# Tuning a minibinder against a PadR family regulator

The target was a PadR family transcriptional regulator from an unclassified Bacillota bacterium, and the sequence used may be just one domain of the protein. The starting design was a helical minibinder of 94 residues. All structures and binding effects described here come from computation, and none was measured.

Target sequence: MEERFLQQLKKGVLELLVLQTICRGPTYGYELIAQLGSRSGGLFTLREGTLYPILYRLEDDGLIEAVWQQETGRAAPRKIYSATEKGREENERRLGLWAGFRTAVDHFCGEDAGHE

Starting design: SNKGSYLIGKIVGEIVFGYLDKAKEKAKEALVDLYAGFVNGFFDEDEDYEITEEEAKLMAKYFAKDVVELLKDLDPEFAKELEKEAREIIKKAQ

The binder met the target through helix 2, helix 3 and the loop between them. On helix 2, F38 lay against target Y52 and Y56, and F42 against target P53. In the loop, D44 formed a salt bridge with target R47, and the backbone of D48 hydrogen-bonded to target K11.

Along helix 3, L58 touched target D60 and M59 covered target P53 and Y56. Y62 rested on target Y56, E59 and D60, with a hydrogen bond to D60. D66 hydrogen-bonded to target Y56, lay against W68 and paired with K79. Finally, E69 and L70 reached target W68, and L70 also met target P77.

Each step below was compared with its parent, the best design up to that point. Substitutions always refer to the binder.

## The surface around target P53 and Y56

Step 1, F38->M/D44->E/Y62->V, was predicted to weaken binding greatly. The variant could not be placed reliably on the target, so only the old contacts offer clues. Both aromatic rings had rested on target Y56, and neither replacement offers a flat face. Valine also cannot make tyrosine's hydrogen bond to target D60, while glutamate extends the reach of the charge that had paired with target R47. Any of these could have contributed.

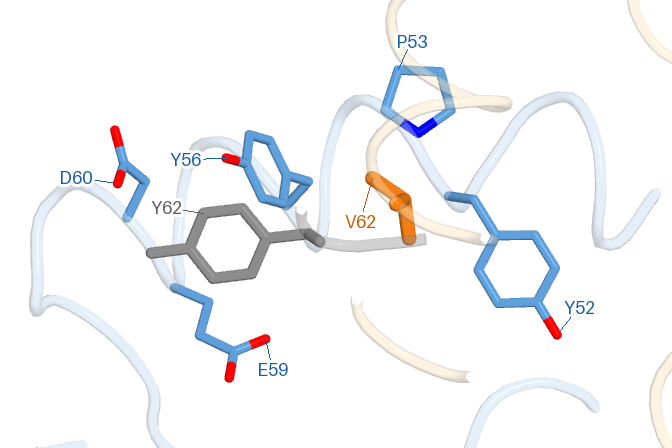
Y62->V is shown near target Y56, E59 and D60, with the old side chain in gray, the new one in orange and target residues in blue. The close-ups each come from a single predicted structure, whose polar contacts are dashed; the discussion ignores those that don't recur across predictions.

Step 2 introduced G41->R/D46->Q and was inferior by the score. Again the model found no dependable arrangement for the complex. G41 had just grazed target G49 and T50, and D46 had no consistent partner. Arginine may have been hard to accommodate where a glycine approached the target, although the loss of charge at position 46 was not tested separately.

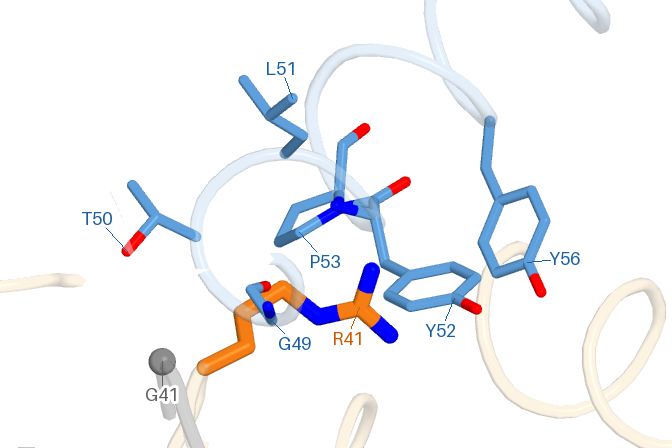
G41->R is shown near target G49, T50 and Y52, with the variant laid onto the parent's pose.

In step 3, M59->V was predicted to strengthen binding, and it was carried forward. Valine touched the same target residues as methionine, P53 and Y56, so the gain did not come from a new partner. A compact, less flexible hydrophobic side chain may simply have fitted better against those rings.

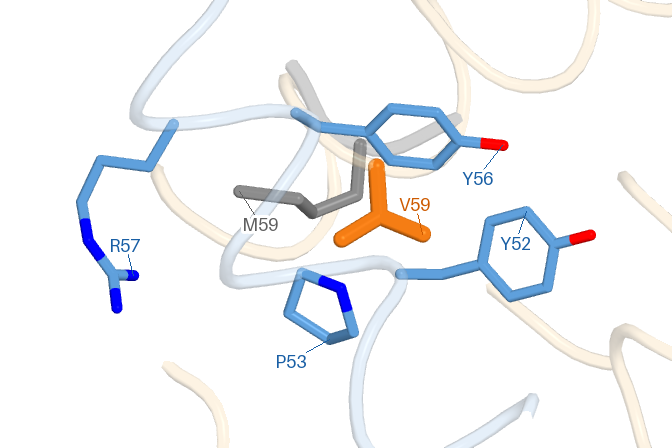
M59->V is shown beside target P53 and Y56.

The pair E55->S/E69->F, in step 4, was far inferior by the score. No trustworthy pose emerged. In the parent, E55 had formed a salt bridge with target R57, which short, neutral serine cannot replace. E69 had lain against target W68, and whatever a phenylalanine might have offered that ring was not enough to rescue the pair.

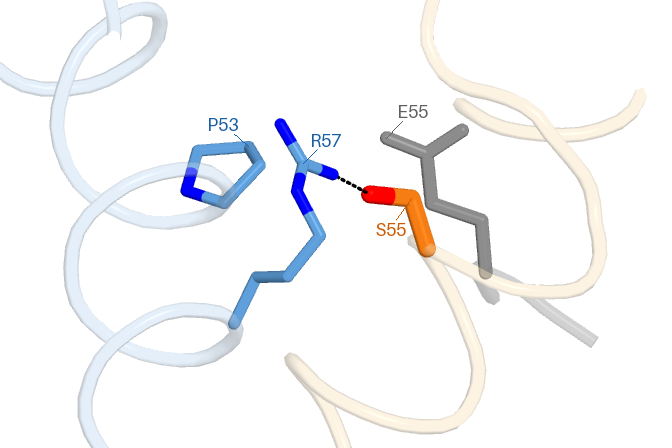
E55->S is shown with target P53 and R57.

Step 5 combined F42->L/L58->F, which was predicted to strengthen binding and became the parent. F42 had contacted target G49 and P53, whereas leucine only brushed G49. F58 kept the contacts with target R57 and D60 and added Y56, while binder Y62 lost touch with target E59. The larger ring at position 58 plausibly covered more of the target helix, but the relief of bulk at position 42 may also have mattered.

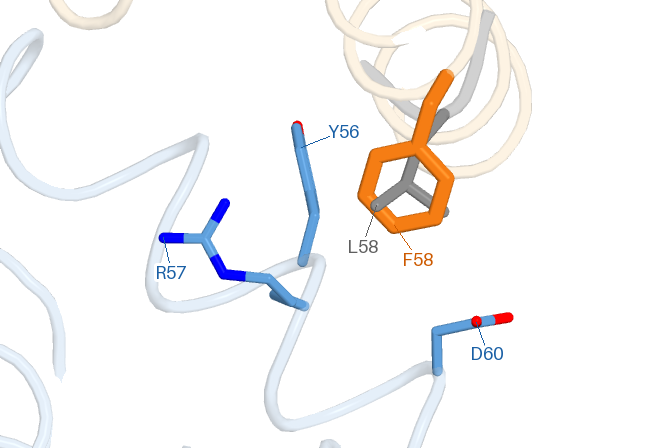
L58->F is shown against target Y56, R57 and D60.

## Helix 3 at target D60, and positions farther out

A27->S, step 6, was predicted to weaken binding. Neither residue made lasting contact with the target, so the interface does not explain the result. Serine favors helices less than alanine does, and it may have unsettled binder helix 2.

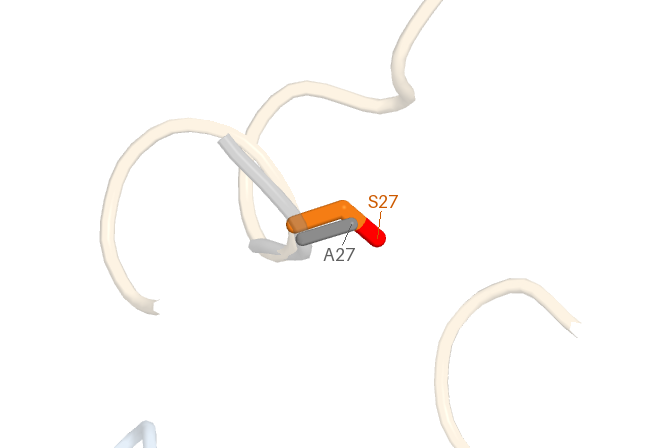
A27->S is shown with no target residue close enough to be drawn.

Step 7 made the single substitution F63->Y and was inferior by the score. Phenylalanine had sat against target Y56, but tyrosine hardly reached it. The added hydroxyl gained no hydrogen bond to the target and may have pushed the ring out of a position suited to a nonpolar group.

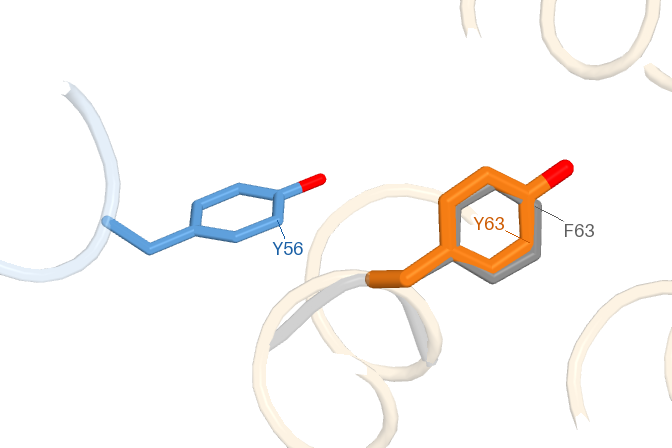
F63->Y is shown next to target Y56.

For Y62->K in step 8, the prediction was weaker binding. Tyrosine had lain against target Y56 and D60 and hydrogen-bonded to D60. Lysine kept the Y56 contact and formed a salt bridge with D60, and binder D33 came into contact with target A76. In this parent, the charge pair apparently did not repay the loss of the ring. Exposed salt bridges often yield little, because water already accommodates both charges well.

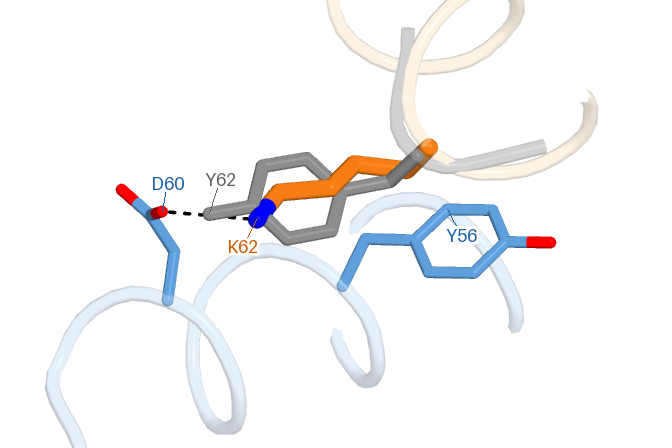
Y62->K is shown with target Y56 and D60.

Step 9, D33->A/E45->P/Y62->K, was also inferior by the score. K62 made the same exchange of hydrogen bond for salt bridge at target D60. Position 33 went from a faint contact with target R74 to a faint one with A76, and position 45 stayed off the target. Binder E47 and Y49 gained contacts with target L46 and L14, respectively, but these additions did not lift the variant above its parent.

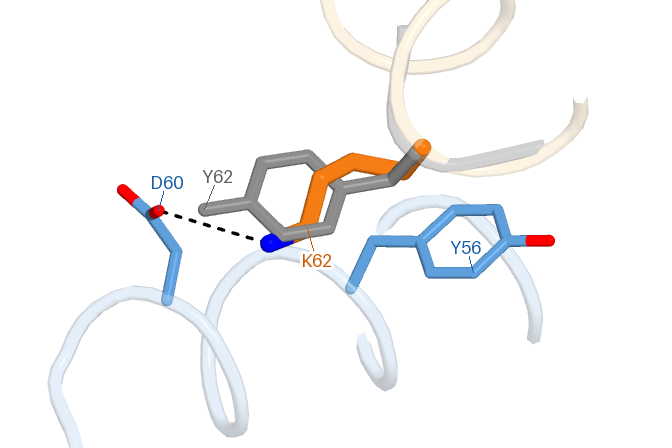
Y62->K, as modelled in step 9, is shown beside target Y56 and D60.

With A30->I/V59->L/Y62->K, step 10 was predicted to weaken binding substantially. I30 skimmed target P77 where alanine had skimmed A76, L59 still met target P53 and Y56, and K62 again paired with target D60. Binder L34 gained target W68 and binder D44 gained target R47. However, binder N40 lost its backbone hydrogen bond with target G49, and F58 lost target R57. Extra bulk at position 59 could have disturbed the fit, in keeping with step 3, though it was not isolated here.

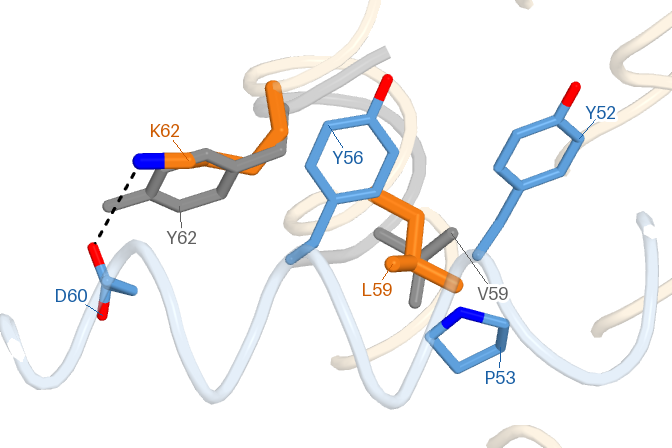
Y62->K and V59->L are shown with target Y52, P53, Y56 and D60.

Step 11 brought together G13->S/F43->K/Y62->K and was superior by the score, so all three were kept. Positions 13 and 43 had no consistent target contact before or after, and K62 traded tyrosine's hydrogen bond for the familiar salt bridge with target D60. The pose as a whole moved. Binder D33 now paired with target R74, lay against A75 and hydrogen-bonded to its backbone. Meanwhile, binder N40 lost its bond with target G49, D66 stopped resting against target K79, and L70 left target W68.

Because Y62->K alone had been unfavorable, the gain probably depended on one or both of its companions, perhaps through the shape of the binder or its loop. The contacts do not show which.

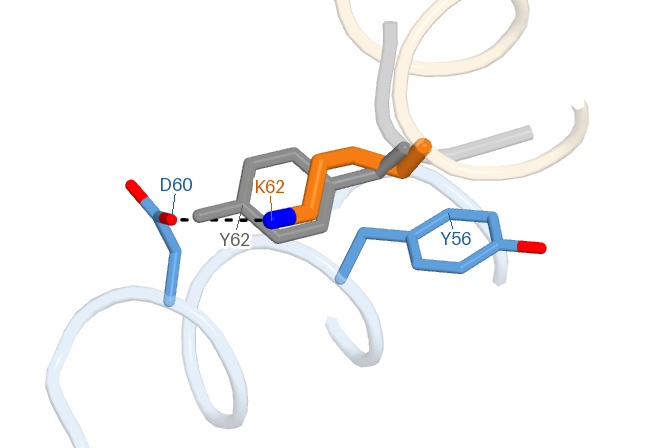
Y62->K, as modelled in step 11, is shown with target Y56 and D60.

## Helix 2 at target W68, A75 and A76

A30->L/D33->A/L34->M, step 12, was predicted to strengthen binding and became the next parent. L30 made firm contact with target A76, which alanine had only grazed. A33 gave up aspartate's salt bridge with target R74 and its hydrogen bonds to the backbone of A75 and A76, yet stayed against both alanines. M34 kept target W68 and added A76. Binder L70 regained target W68, while D66 no longer lay flush against target Y56.

This small nonpolar patch seemed to suit hydrophobic cover at least as well as polar bonding. The credit belongs to the set, especially as D33->A had also appeared in the unfavorable step 9.

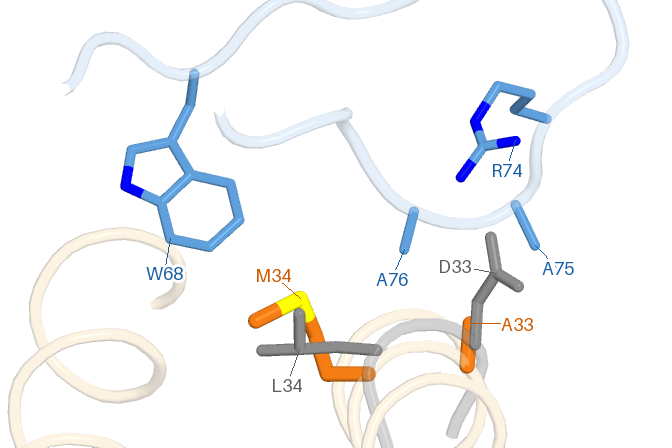
D33->A and L34->M are shown near target W68, R74, A75 and A76.

## The binder loop and the helices flanking it

Step 13 tested K43->V/Y49->D/E55->Y, which proved far inferior by the score. The complex could not be modelled with confidence. In this parent, K43 made a backbone hydrogen bond to target R47, E55 paired with target R57, and Y49 nestled among target K10, K11, L14, L46 and T50. Aspartate could complement the lysines in charge, but it cannot cover the leucines as a ring does. That loss and the missing E55 salt bridge were both plausible causes.

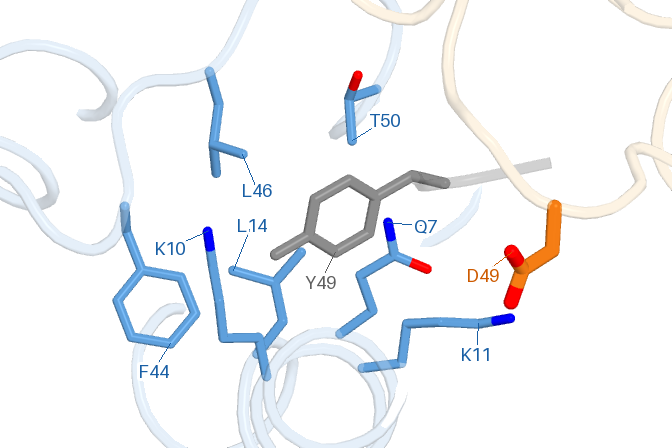
Y49->D is shown among target K10, K11, L14, L46 and T50, with the variant laid onto the parent's pose.

Much weaker binding was predicted for G41->R/E55->I in step 14. R41 retained the backbone hydrogen bond with target G49, lay against E48 and Y52, and formed a salt bridge with E48. I55 touched target P53 but could not pair with R57. Binder F38 lost its backbone hydrogen bond to target Y52, and binder I51 lost target P53. The new contacts thus came at the expense of established ones. Both positions had figured in earlier unfavorable combinations, so neither can be singled out.

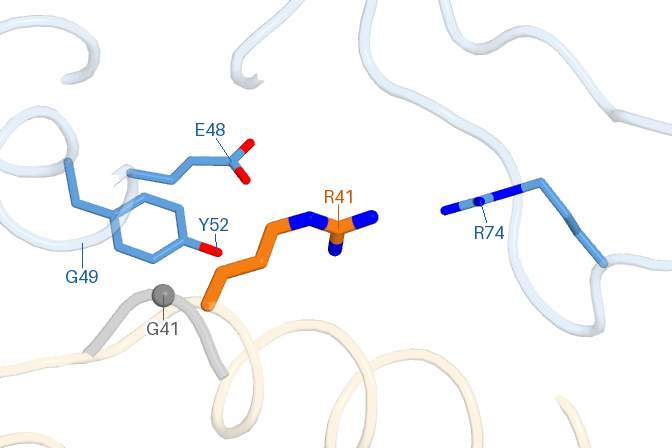
G41->R is shown with target E48, G49, Y52 and R74.

Step 15, F38->W/D48->N/D66->K, fell far below the parent by the score. It gave no reliable pose. F38 had fitted against target Y52, where tryptophan may have been too large. D48 had hydrogen-bonded to target Q7, a role asparagine could in principle keep. D66 had hydrogen-bonded to target Y56, touched W68 and paired with K79. Lysine there might have eased the repulsion from nearby target E59, but it would have set a positive charge against K79.

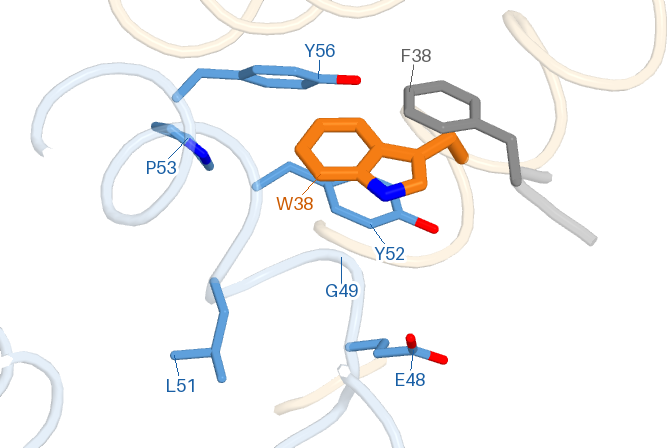
F38->W is shown near target G49, Y52 and P53, with the variant laid onto the parent's pose.

In step 16, K43->Q/D44->N left predicted binding about the same, and the parent was retained. Position 43 exchanged its backbone hydrogen bond to target R47 for contact with T50, and position 44 remained at the fringe of R47. Binder N40 and E47 picked up interactions with target R47, while binder D46 lost its hydrogen bond to target T50. The loop appeared able to swap contacts at little net cost.

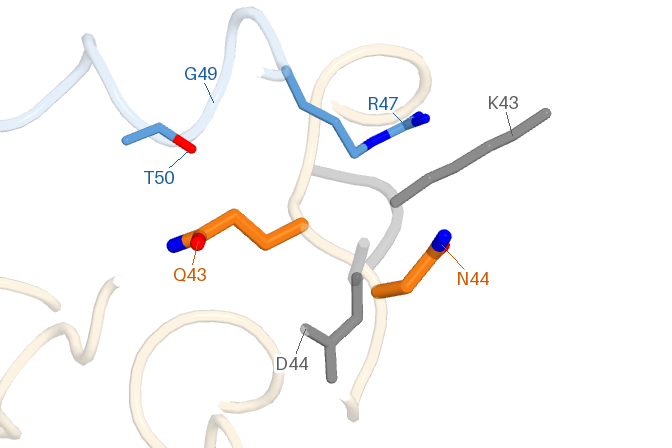
K43->Q and D44->N are shown with target R47, G49 and T50.

Step 17 restored two starting residues with V59->M/K62->Y, and was predicted to weaken binding sharply. M59 touched target Y52, P53 and Y56, as valine had, and Y62 replaced the salt bridge to target D60 with a hydrogen bond. Binder D44 gained contact with target R47, but M34 lost target A76, and the backbone hydrogen bonds from F38 to target Y52 and from K43 to target R47 disappeared. Bulkier residues on helix 3 may have changed how the rest of the binder sat.

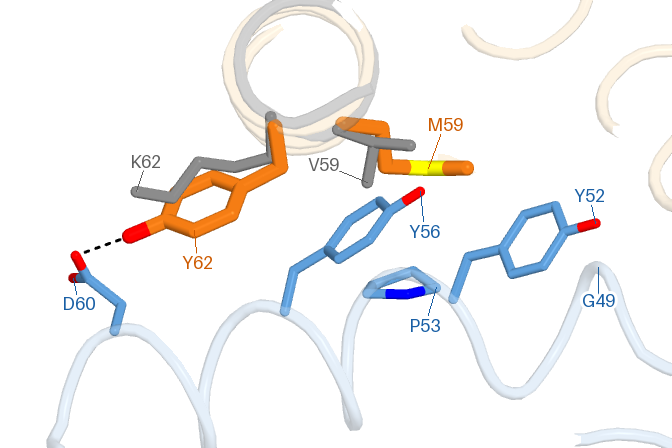
V59->M and K62->Y are shown against target Y52, P53, Y56 and D60.

D44->P/E45->V/I51->P, step 18, was roughly level with the parent by the score and was not adopted. P44 sat more closely against target R47 than aspartate had, position 45 moved from grazing target R47 to grazing T50, and P51 kept only a light touch on target P53. Binder D46 again lost its hydrogen bond to target T50. Proline restricts the backbone, so its acceptance suggested that these loop positions could accommodate that constraint.

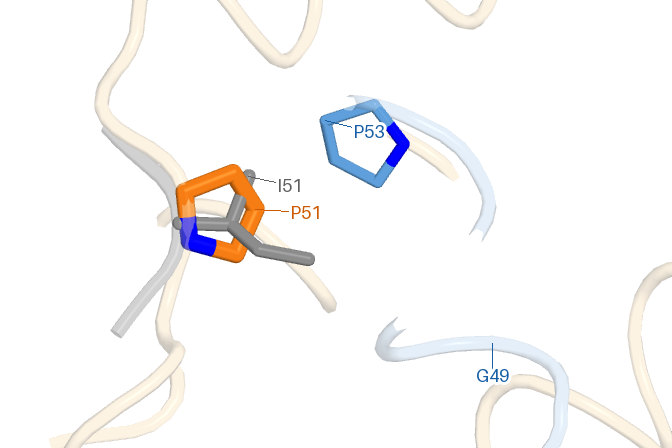
I51->P is shown near target G49 and P53.

Step 19 made A33->I/L42->M/K62->Y and was far inferior by the score. I33 contacted target A75 and A76 more loosely than alanine had, M42 stayed on target Y52, and Y62 returned to hydrogen bonding with target D60. Binder D44 gained a salt bridge with target R47, and E69 reached target W68. Yet the same contacts of binder M34, F38 and K43 vanished as in step 17. The shared K62->Y is therefore a suspect, although it was never tested alone in this parent.

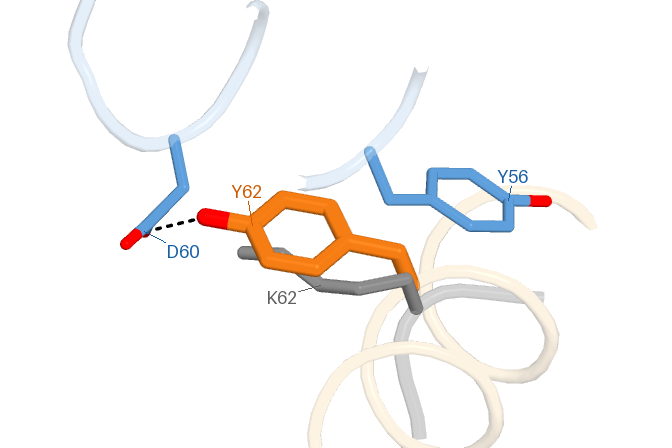
K62->Y is shown with target Y56 and D60.

## The resulting complex

The best design was the one from step 12, carrying G13->S/A30->L/D33->A/L34->M/F42->L/F43->K/L58->F/M59->V/Y62->K. It was far superior to the starting design by the score, and its interface was predicted with confidence.

Final design: SNKGSYLIGKIVSEIVFGYLDKAKEKAKELLVAMYAGFVNGLKDEDEDYEITEEEAKFVAKKFAKDVVELLKDLDPEFAKELEKEAREIIKKAQ

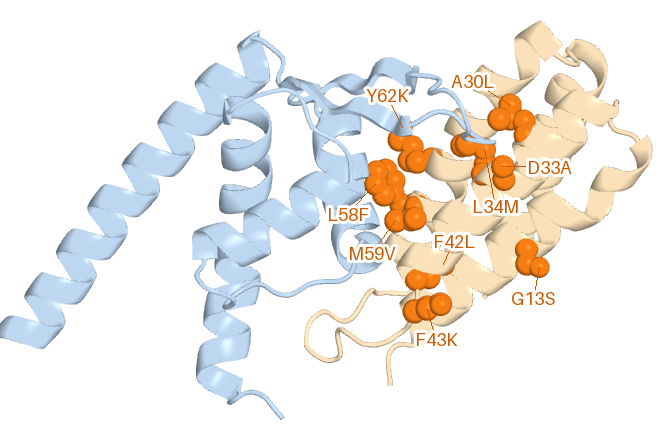
The whole final complex is shown with the target in pale blue, the binder in pale orange and the side chains that differ from the start as orange spheres.

## What the target asks of a binder

The predictions favored closely fitted hydrophobic cover over target Y52, P53 and Y56. Binder F38, L42, F58 and V59 supplied it in the final model, and isolated substitutions supported valine over methionine at position 59 and phenylalanine over tyrosine at 63. At target W68 and A75 to P77, the favored set was nonpolar: binder L30, a small A33, M34 and L70. In the loop, binder Y49 covered target L14 and L46, while D46 and D48 hydrogen-bonded to target T50 and Q7.

Complementary charges bordered this surface, with binder E55 facing target R57, K62 facing target D60 and D66 facing target K79. Lysine at 62 was favored only in the company of other substitutions, so its value appeared to depend on context. Binder positions 43 to 45 and 51 looked comparatively tolerant.

The predictions argued against serine at binder position 27 and against larger residues at 59. With less certainty, because the substitutions came in groups, they also disfavored arginine in place of G41, replacing F38 or Y49, removing the acid at 55 and reversing the charge at 66. Overall, they favored preserving the fit of both helices and the loop over adding a salt bridge at its expense.